The target was an HTH araC/xylS-type domain-containing protein from an unclassified Paenibacillus.

Target sequence: MDWLARMNRAMDYIEMNLTEEIEVDKVAQKACCSSHQFLRMFSYITNVTLTEYIRRRRLTLAAIDLQNNKAKVIDIAFKYGYESPVIFVRAFQLMHGVTPAKVRQEVIELKAYPRLSFHN

Starting minibinder sequence: GEEEIKKKYRPQIVERVKKGEPDKVLGDIIEESKSSSLSKEKQIEVIKELYELVIKNMKKNGSTEAVIRLIEFPYMEAVEETRKSNN

Backbone model:
Amino acid sequence: MDWLARMNRAMDYIEMNLTEEIEVDKVAQKACCSSHQFLRMFSYITNVTLTEYIRRRRLTLAAIDLQNNKAKVIDIAFKYGYESPVIFVRAFQLMHGVTPAKVRQEVIELKAYPRLSFHN
Amino acid sequence: GEEEIKKKYRPQIVERVKKGEPDKVLGDIIEESKSSSLSKEKQIEVIKELYELVIKNMKKNGSTEAVIRLIEFPYMEAVEETRKSNN
């Protein structure tokens, strides 16, 4: 039984695919368990759904992208799977408390959701 | 018997949790307890007692809540599976 290693492999897969569609079946495969069992276990361990975890991670990375490059806000929105820049801006502002434009223009300390890892 | 398993694993728990292997020692405890001639009730008692010691040592070594919950999940599933078995 190597739950720590299995879980870390699943988290690595999620992190490497935050700009792509993430399939629950593939995440669960990395953890060597069924999709149903993975979702139950993830929610139990983290107190958030997998969907909410991914959303938080994507918005954190989007903030880093805004601070580090000149890509248009619309392109960053699409990079992280948002169907429109309006939806992205609203989600970003709800989580970070500021607009993407303000983050690009100013040195602002943002709420970050770091990746999960299960190391001892 | 019951005491034989406990005597075997108590020192291993301390050592292997320090080595970062709490999931592996718990798995060995569950496997050996379920393979024993113990009744289902005694299997659950042994697993629970040793699990609590694993958790105690993990907390002592500074394991995060997420890591502790990751270990707790297979423990709970093992207890539930043992209660459901037809033996």

None of these binders was made or assayed, and all structures and effects on binding are computed predictions.

## Mutant 1: F73L

The first swap was F73L, in binder helix 4, where the phenylalanine packed against target R40, M41 and Y44. The predicted outcome for binding was a decline, so the starting design remained the reference. The mutant could not be placed reliably on the target. Leucine is hydrophobic but probably could not cover this patch as a flat ring did.

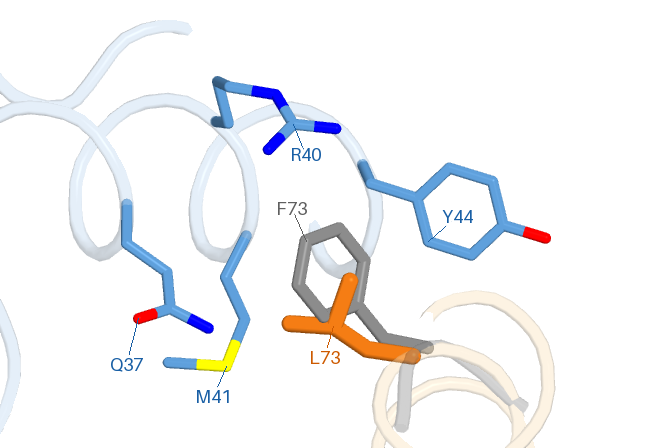
F73L overlaid on the earlier design's pose, with the old side chain gray, the new one orange and target Q37, R40, M41 and Y44 blue. Each close-up shows one of several predicted models, with close polar atoms joined by dashes; the text counts only contacts that most of the models share.

## Mutant 2: R69H

R69H replaced a helix 4 arginine that lay against target Y44 and I45 and hydrogen-bonded to N47 and the Y44 backbone. The mutant was predicted to be less able to bind and was dropped. Its position on the target was uncertain, but histidine plausibly lacked the reach to make the same bonds.

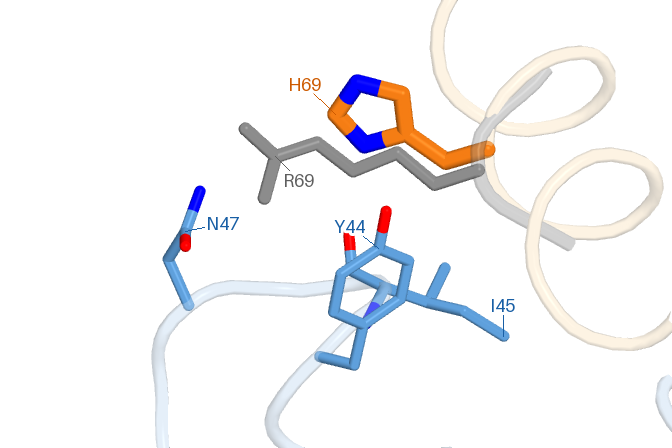
R69H with target Y44, I45 and N47.

## Mutant 3: K24V

K24V changed a lysine in binder helix 2 that only grazed target M1. The mutant was expected to lose affinity and was set aside. No dependable binding arrangement emerged, and so faint an original contact did not explain the loss.

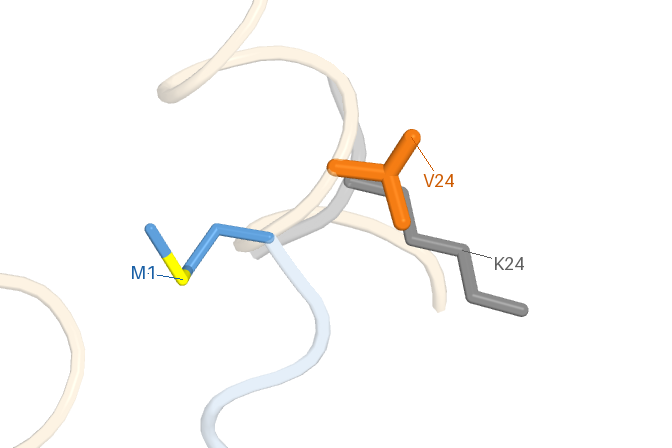
K24V with target M1.

## Mutant 4: L70Y

L70Y altered a helix 4 leucine nestled among target W3, L4, M7, I45 and F118. Judged against the reference, the mutant's modelled hold was looser, and the swap was not kept. The complex could not be modelled with confidence. A bulky ring tipped with a hydroxyl was probably a poor fit for this greasy pocket.

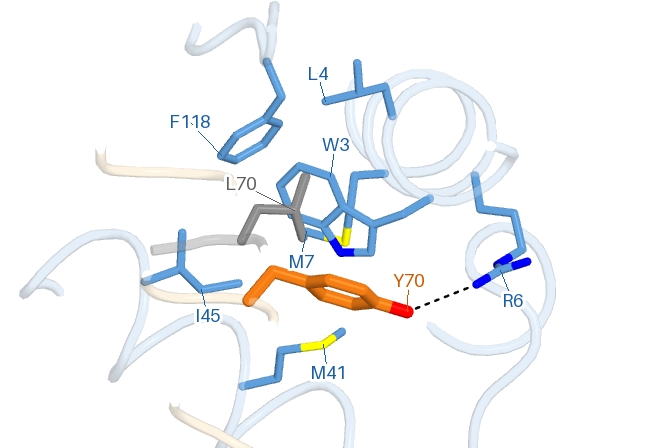
L70Y with target W3, L4, R6, M7, M41, I45 and F118.

## Mutant 5: F73I

F73I returned to the binder ring resting on target R40, M41 and Y44. The computed outcome was a steep decline in binding, and the reference stood. Again there was no trustworthy placement. Like leucine, isoleucine lacks an aromatic face, and its branch near the backbone may have made it more awkward still in this helix.

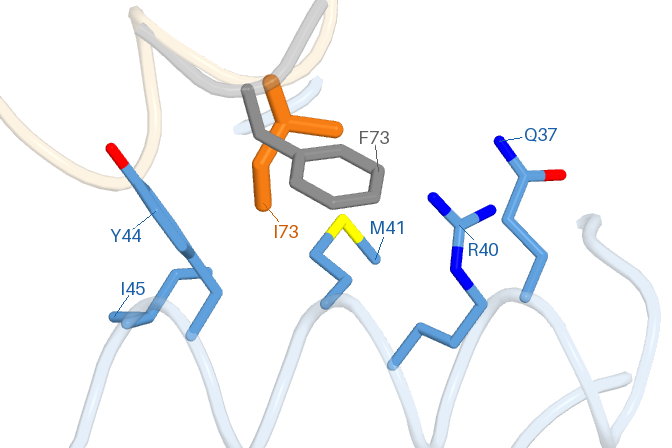
F73I overlaid on the earlier design's pose, with target Q37, R40, M41, Y44 and I45.

## Mutant 6: S33T

S33T changed a helix 2 serine that had no lasting contact with the target. The mutant was predicted to bind about as well as the reference and was not adopted. Threonine also stayed clear of the target, so its extra methyl presumably mattered little.

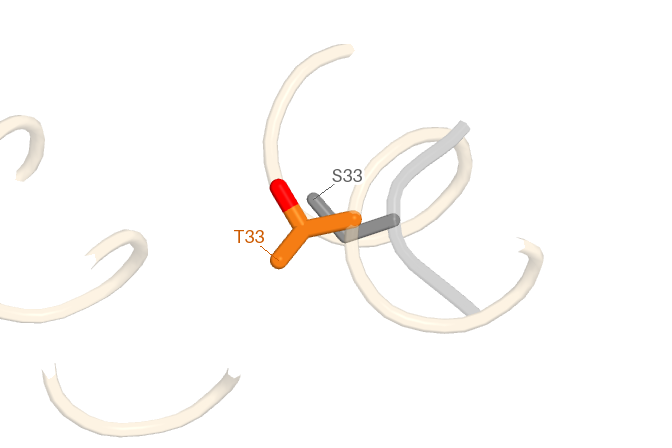
S33T, with no target residue close enough to be drawn.

## Mutant 7: V67A

V67A trimmed a helix 4 valine that packed against target L4 and F118. The mutant was expected to keep roughly the same affinity, and the reference was unchanged. Alanine only brushed target L4, F118 and H119. The backbone of binder V17 gained a hydrogen bond to target N120, while binder R69 lost its bond to target N47. Either these changes balanced out or the valine had contributed little.

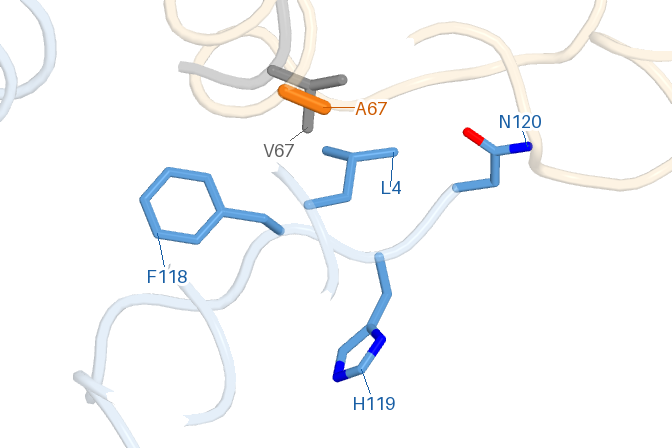
V67A with target L4, F118, H119 and N120.

## Mutant 8: R69Y

R69Y put a tyrosine in place of the binder arginine that engaged target Y44, I45 and N47. The mutant's predicted hold was looser than the reference's, so it was discarded. How it sat on the target was unresolved. Together with histidine, this suggested that a rigid ring could not match arginine's flexible stem and hydrogen-bonding tip.

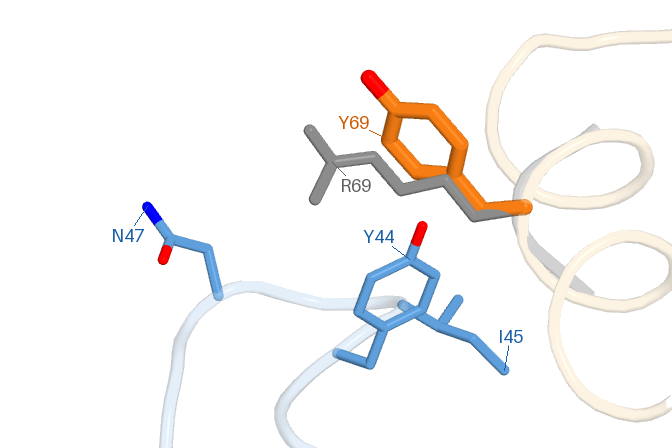
R69Y with target Y44, I45 and N47.

## Mutant 9: F73R

F73R introduced a charge where the binder's phenylalanine met target R40, M41 and Y44. The outcome was a large predicted decline in binding, and the swap was rejected. Modelling gave no convincing complex. Arginine probably gave up the ring's packing, as both aliphatic replacements had, and may also have been repelled by target R40.

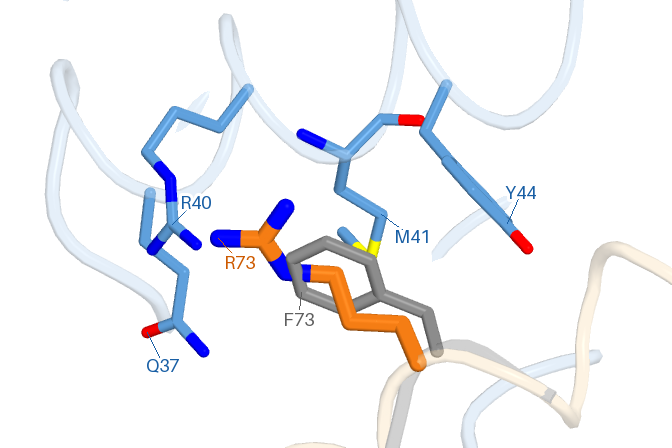
F73R overlaid on the earlier design's pose, with target Q37, R40, M41 and Y44.

## Mutant 10: L70V

L70V shortened the binder leucine in the pocket of target W3, L4, M7, I45 and F118. The mutant was predicted to be better able to bind and became the reference. Valine touched the same residues, and neighbouring binder I71 now packed against target L4. A smaller aliphatic side chain may have let the helix settle closer, where tyrosine would have crowded it.

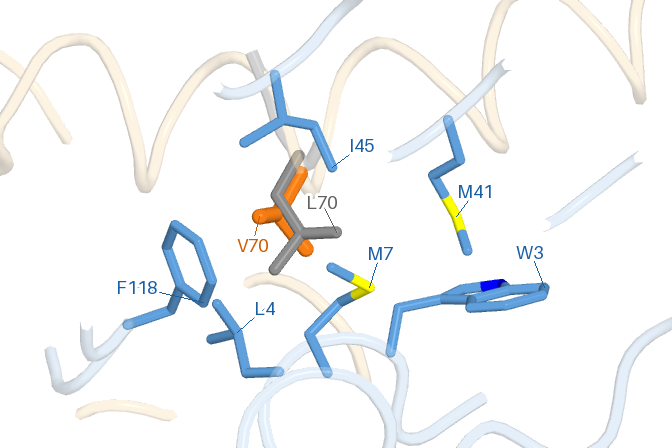
L70V with target W3, L4, M7, M41, I45 and F118.

## Mutant 11: E72P

E72P replaced a helix 4 glutamate that both packed against and hydrogen-bonded to target Y44. The mutant was expected to lose much affinity, and the L70V reference was retained. Its binding geometry could not be pinned down. Proline cannot make that side-chain bond and, lacking a backbone NH, probably also distorted the main binding helix.

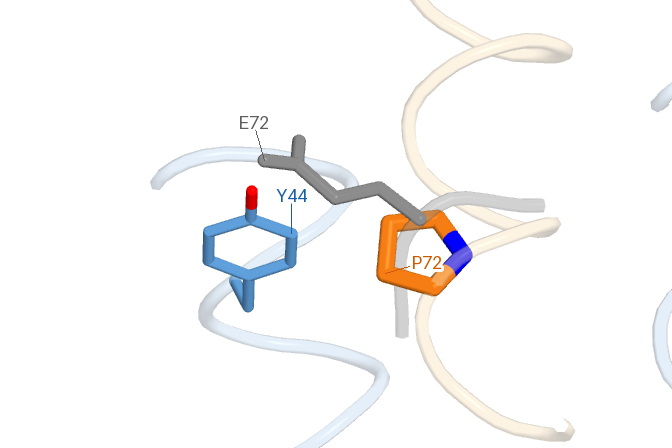
E72P with target Y44.

## Mutant 12: P22H

P22H changed a helix 2 proline that rested on target L4 and N120. Against the reference, the mutant's computed hold was looser, and it went no further. Histidine kept the N120 contact but left L4, and binder S63 lost its hydrogen bond to target N120. The compact, nonpolar proline probably suited L4 better.

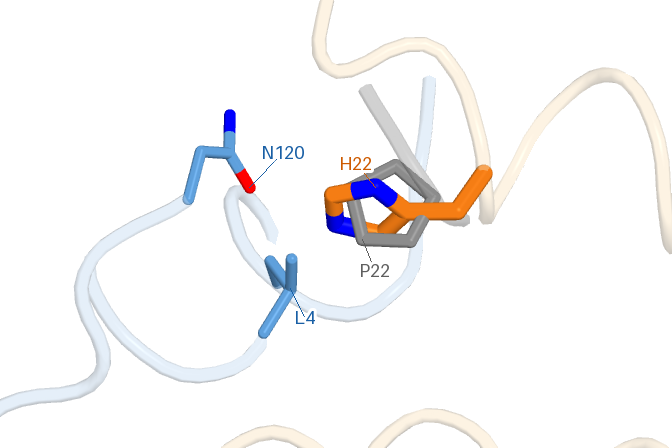
P22H with target L4 and N120.

## Mutant 13: P74L

P74L replaced a helix 4 proline that packed against target W3. The predicted outcome was a large improvement in binding, and this mutant, carrying L70V+P74L, became the reference. Leucine still packed against W3, although binder V70 lost touch with target W3 and M7, and binder I71 with target L4. The contacts alone did not explain the gain. Leucine may have covered the tryptophan better while restoring backbone hydrogen bonding within the helix.

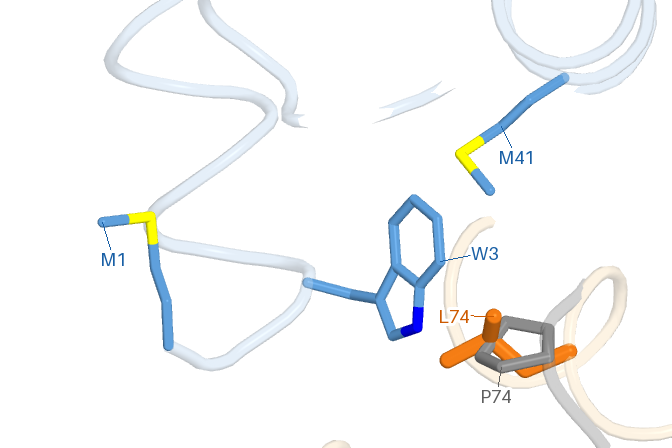
P74L with target M1, W3 and M41.

## Mutant 14: V70L

V70L restored the binder's original leucine where valine now touched target L4, I45 and F118. The mutant was predicted to bind better and took over as the reference. Leucine kept those contacts, recovered target W3 and M7, and reached M41. Valine had been favored alongside binder P74, so the preferred size apparently depended on position 74, perhaps because removing the proline reseated the helix and left more room to fill.

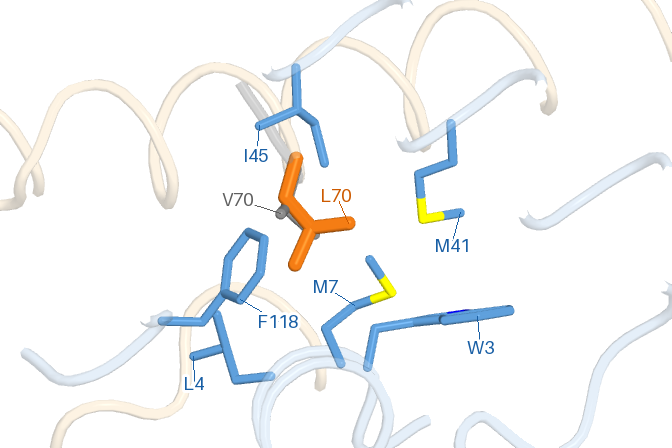
V70L with target W3, L4, M7, M41, I45 and F118.

## Mutant 15: D23L

D23L replaced a helix 2 aspartate that packed against target D2 and L4 and hydrogen-bonded to the backbone of W3 and L4. The mutant was expected to lose affinity and was not carried forward.

Leucine packed against target W3 and L4 without those bonds, and binder P22 and L70 both lost contact with L4. New hydrogen bonds, from the binder G20 backbone to target N120 and from binder E77 to target Q37, apparently did not compensate. The aspartate had probably capped the exposed backbone NH groups at the start of the target helix, which leucine cannot do.

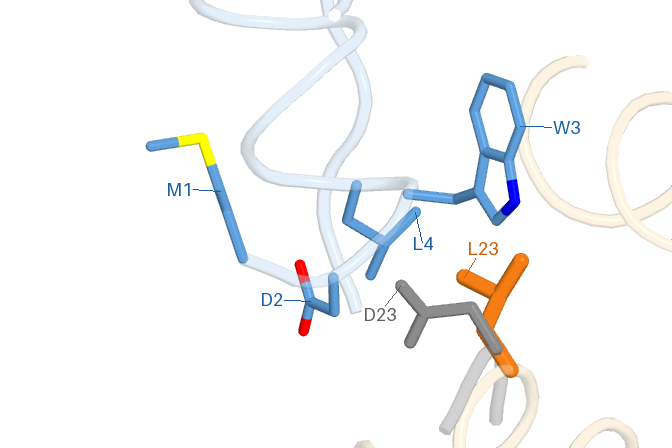
D23L with target M1, D2, W3 and L4.

## Mutant 16: S63G

S63G removed a binder loop side chain that hydrogen-bonded to target N120. The mutant's modelled hold was neither clearly firmer nor looser, and the reference stayed. Glycine merely skimmed N120, suggesting that this bond to the end of the target chain was worth little.

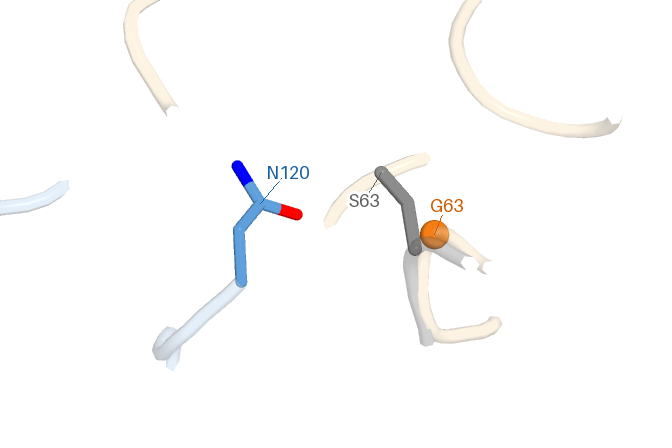
S63G with target N120.

## Mutant 17: R10K

R10K changed a helix 1 arginine that made no persistent contact with the target. The predicted outcome was essentially no change in binding, and the swap was left out. Lysine kept the positive charge and likewise stayed off the interface, which probably explained the result.

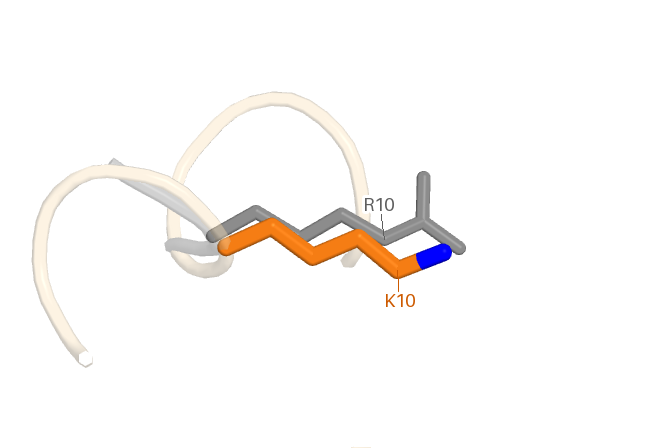
R10K, with no target residue close enough to be drawn.

## Mutant 18: E77D

E77D shortened a helix 4 glutamate that formed a salt bridge with target R40. The mutant was expected to keep about the reference's affinity and did not replace it. Aspartate made only glancing contact with target Q37 and R40, so the bridge was probably dispensable, at least with a negative charge still nearby.

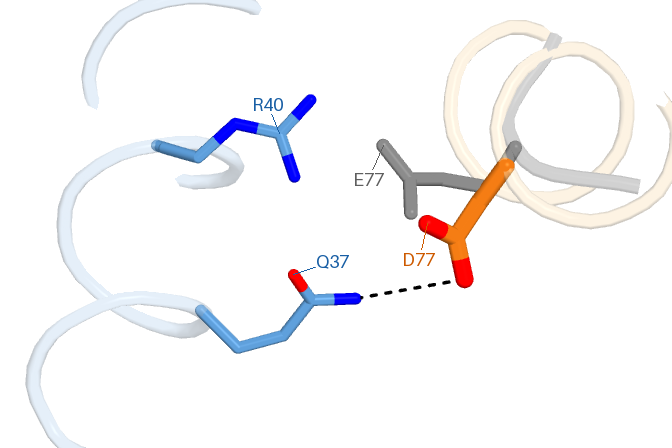
E77D with target Q37 and R40.

## The final design

The best design overall was mutant 14. Because position 70 had returned to leucine, it differed from the start only by P74L. It was predicted to bind far better than the start, and its interface was modelled with confidence.

Final sequence: GEEEIKKKYRPQIVERVKKGEPDKVLGDIIEESKSSSLSKEKQIEVIKELYELVIKNMKKNGSTEAVIRLIEFLYMEAVEETRKSNN

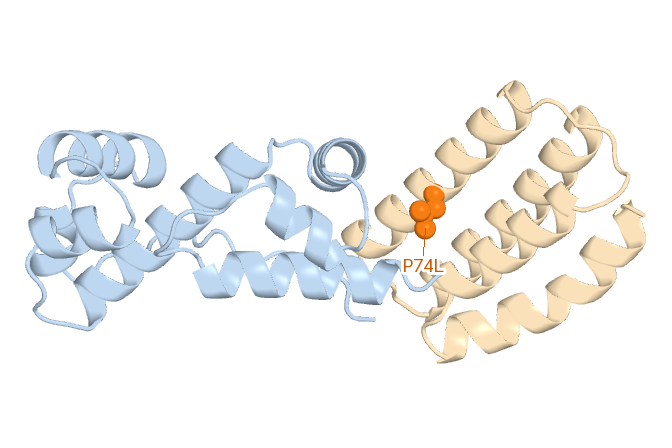
The whole final complex, with the target pale blue, the binder pale orange and the side chain that differs from the start shown as orange spheres.

## What this target wants

The predictions favored an unbroken helix 4 presenting hydrophobic side chains to the target. Binder position 70 needed an aliphatic residue for the pocket of target W3, L4, M7, M41, I45 and F118, with leucine preferred once position 74 was also leucine, lying against target W3. At binder position 73, phenylalanine suited target R40, M41 and Y44 better than any replacement tried.

Around this core, the predictions favored binder R69 bonding to the backbone of target Y44 and I45, binder E72 against target Y44, and binder D23 accepting hydrogen bonds from the backbone of target W3 and L4. Binder P22, against target L4, and K24, against target D2 in the final model, were also worth keeping. The modest swaps at binder positions 10, 33, 63, 67 and 77 made little predicted difference.

The choices to avoid in the binder were proline at 72 or 74, tyrosine at 70, histidine or tyrosine at 69, loss of the ring at 73, and a hydrophobic replacement for the aspartate at 23.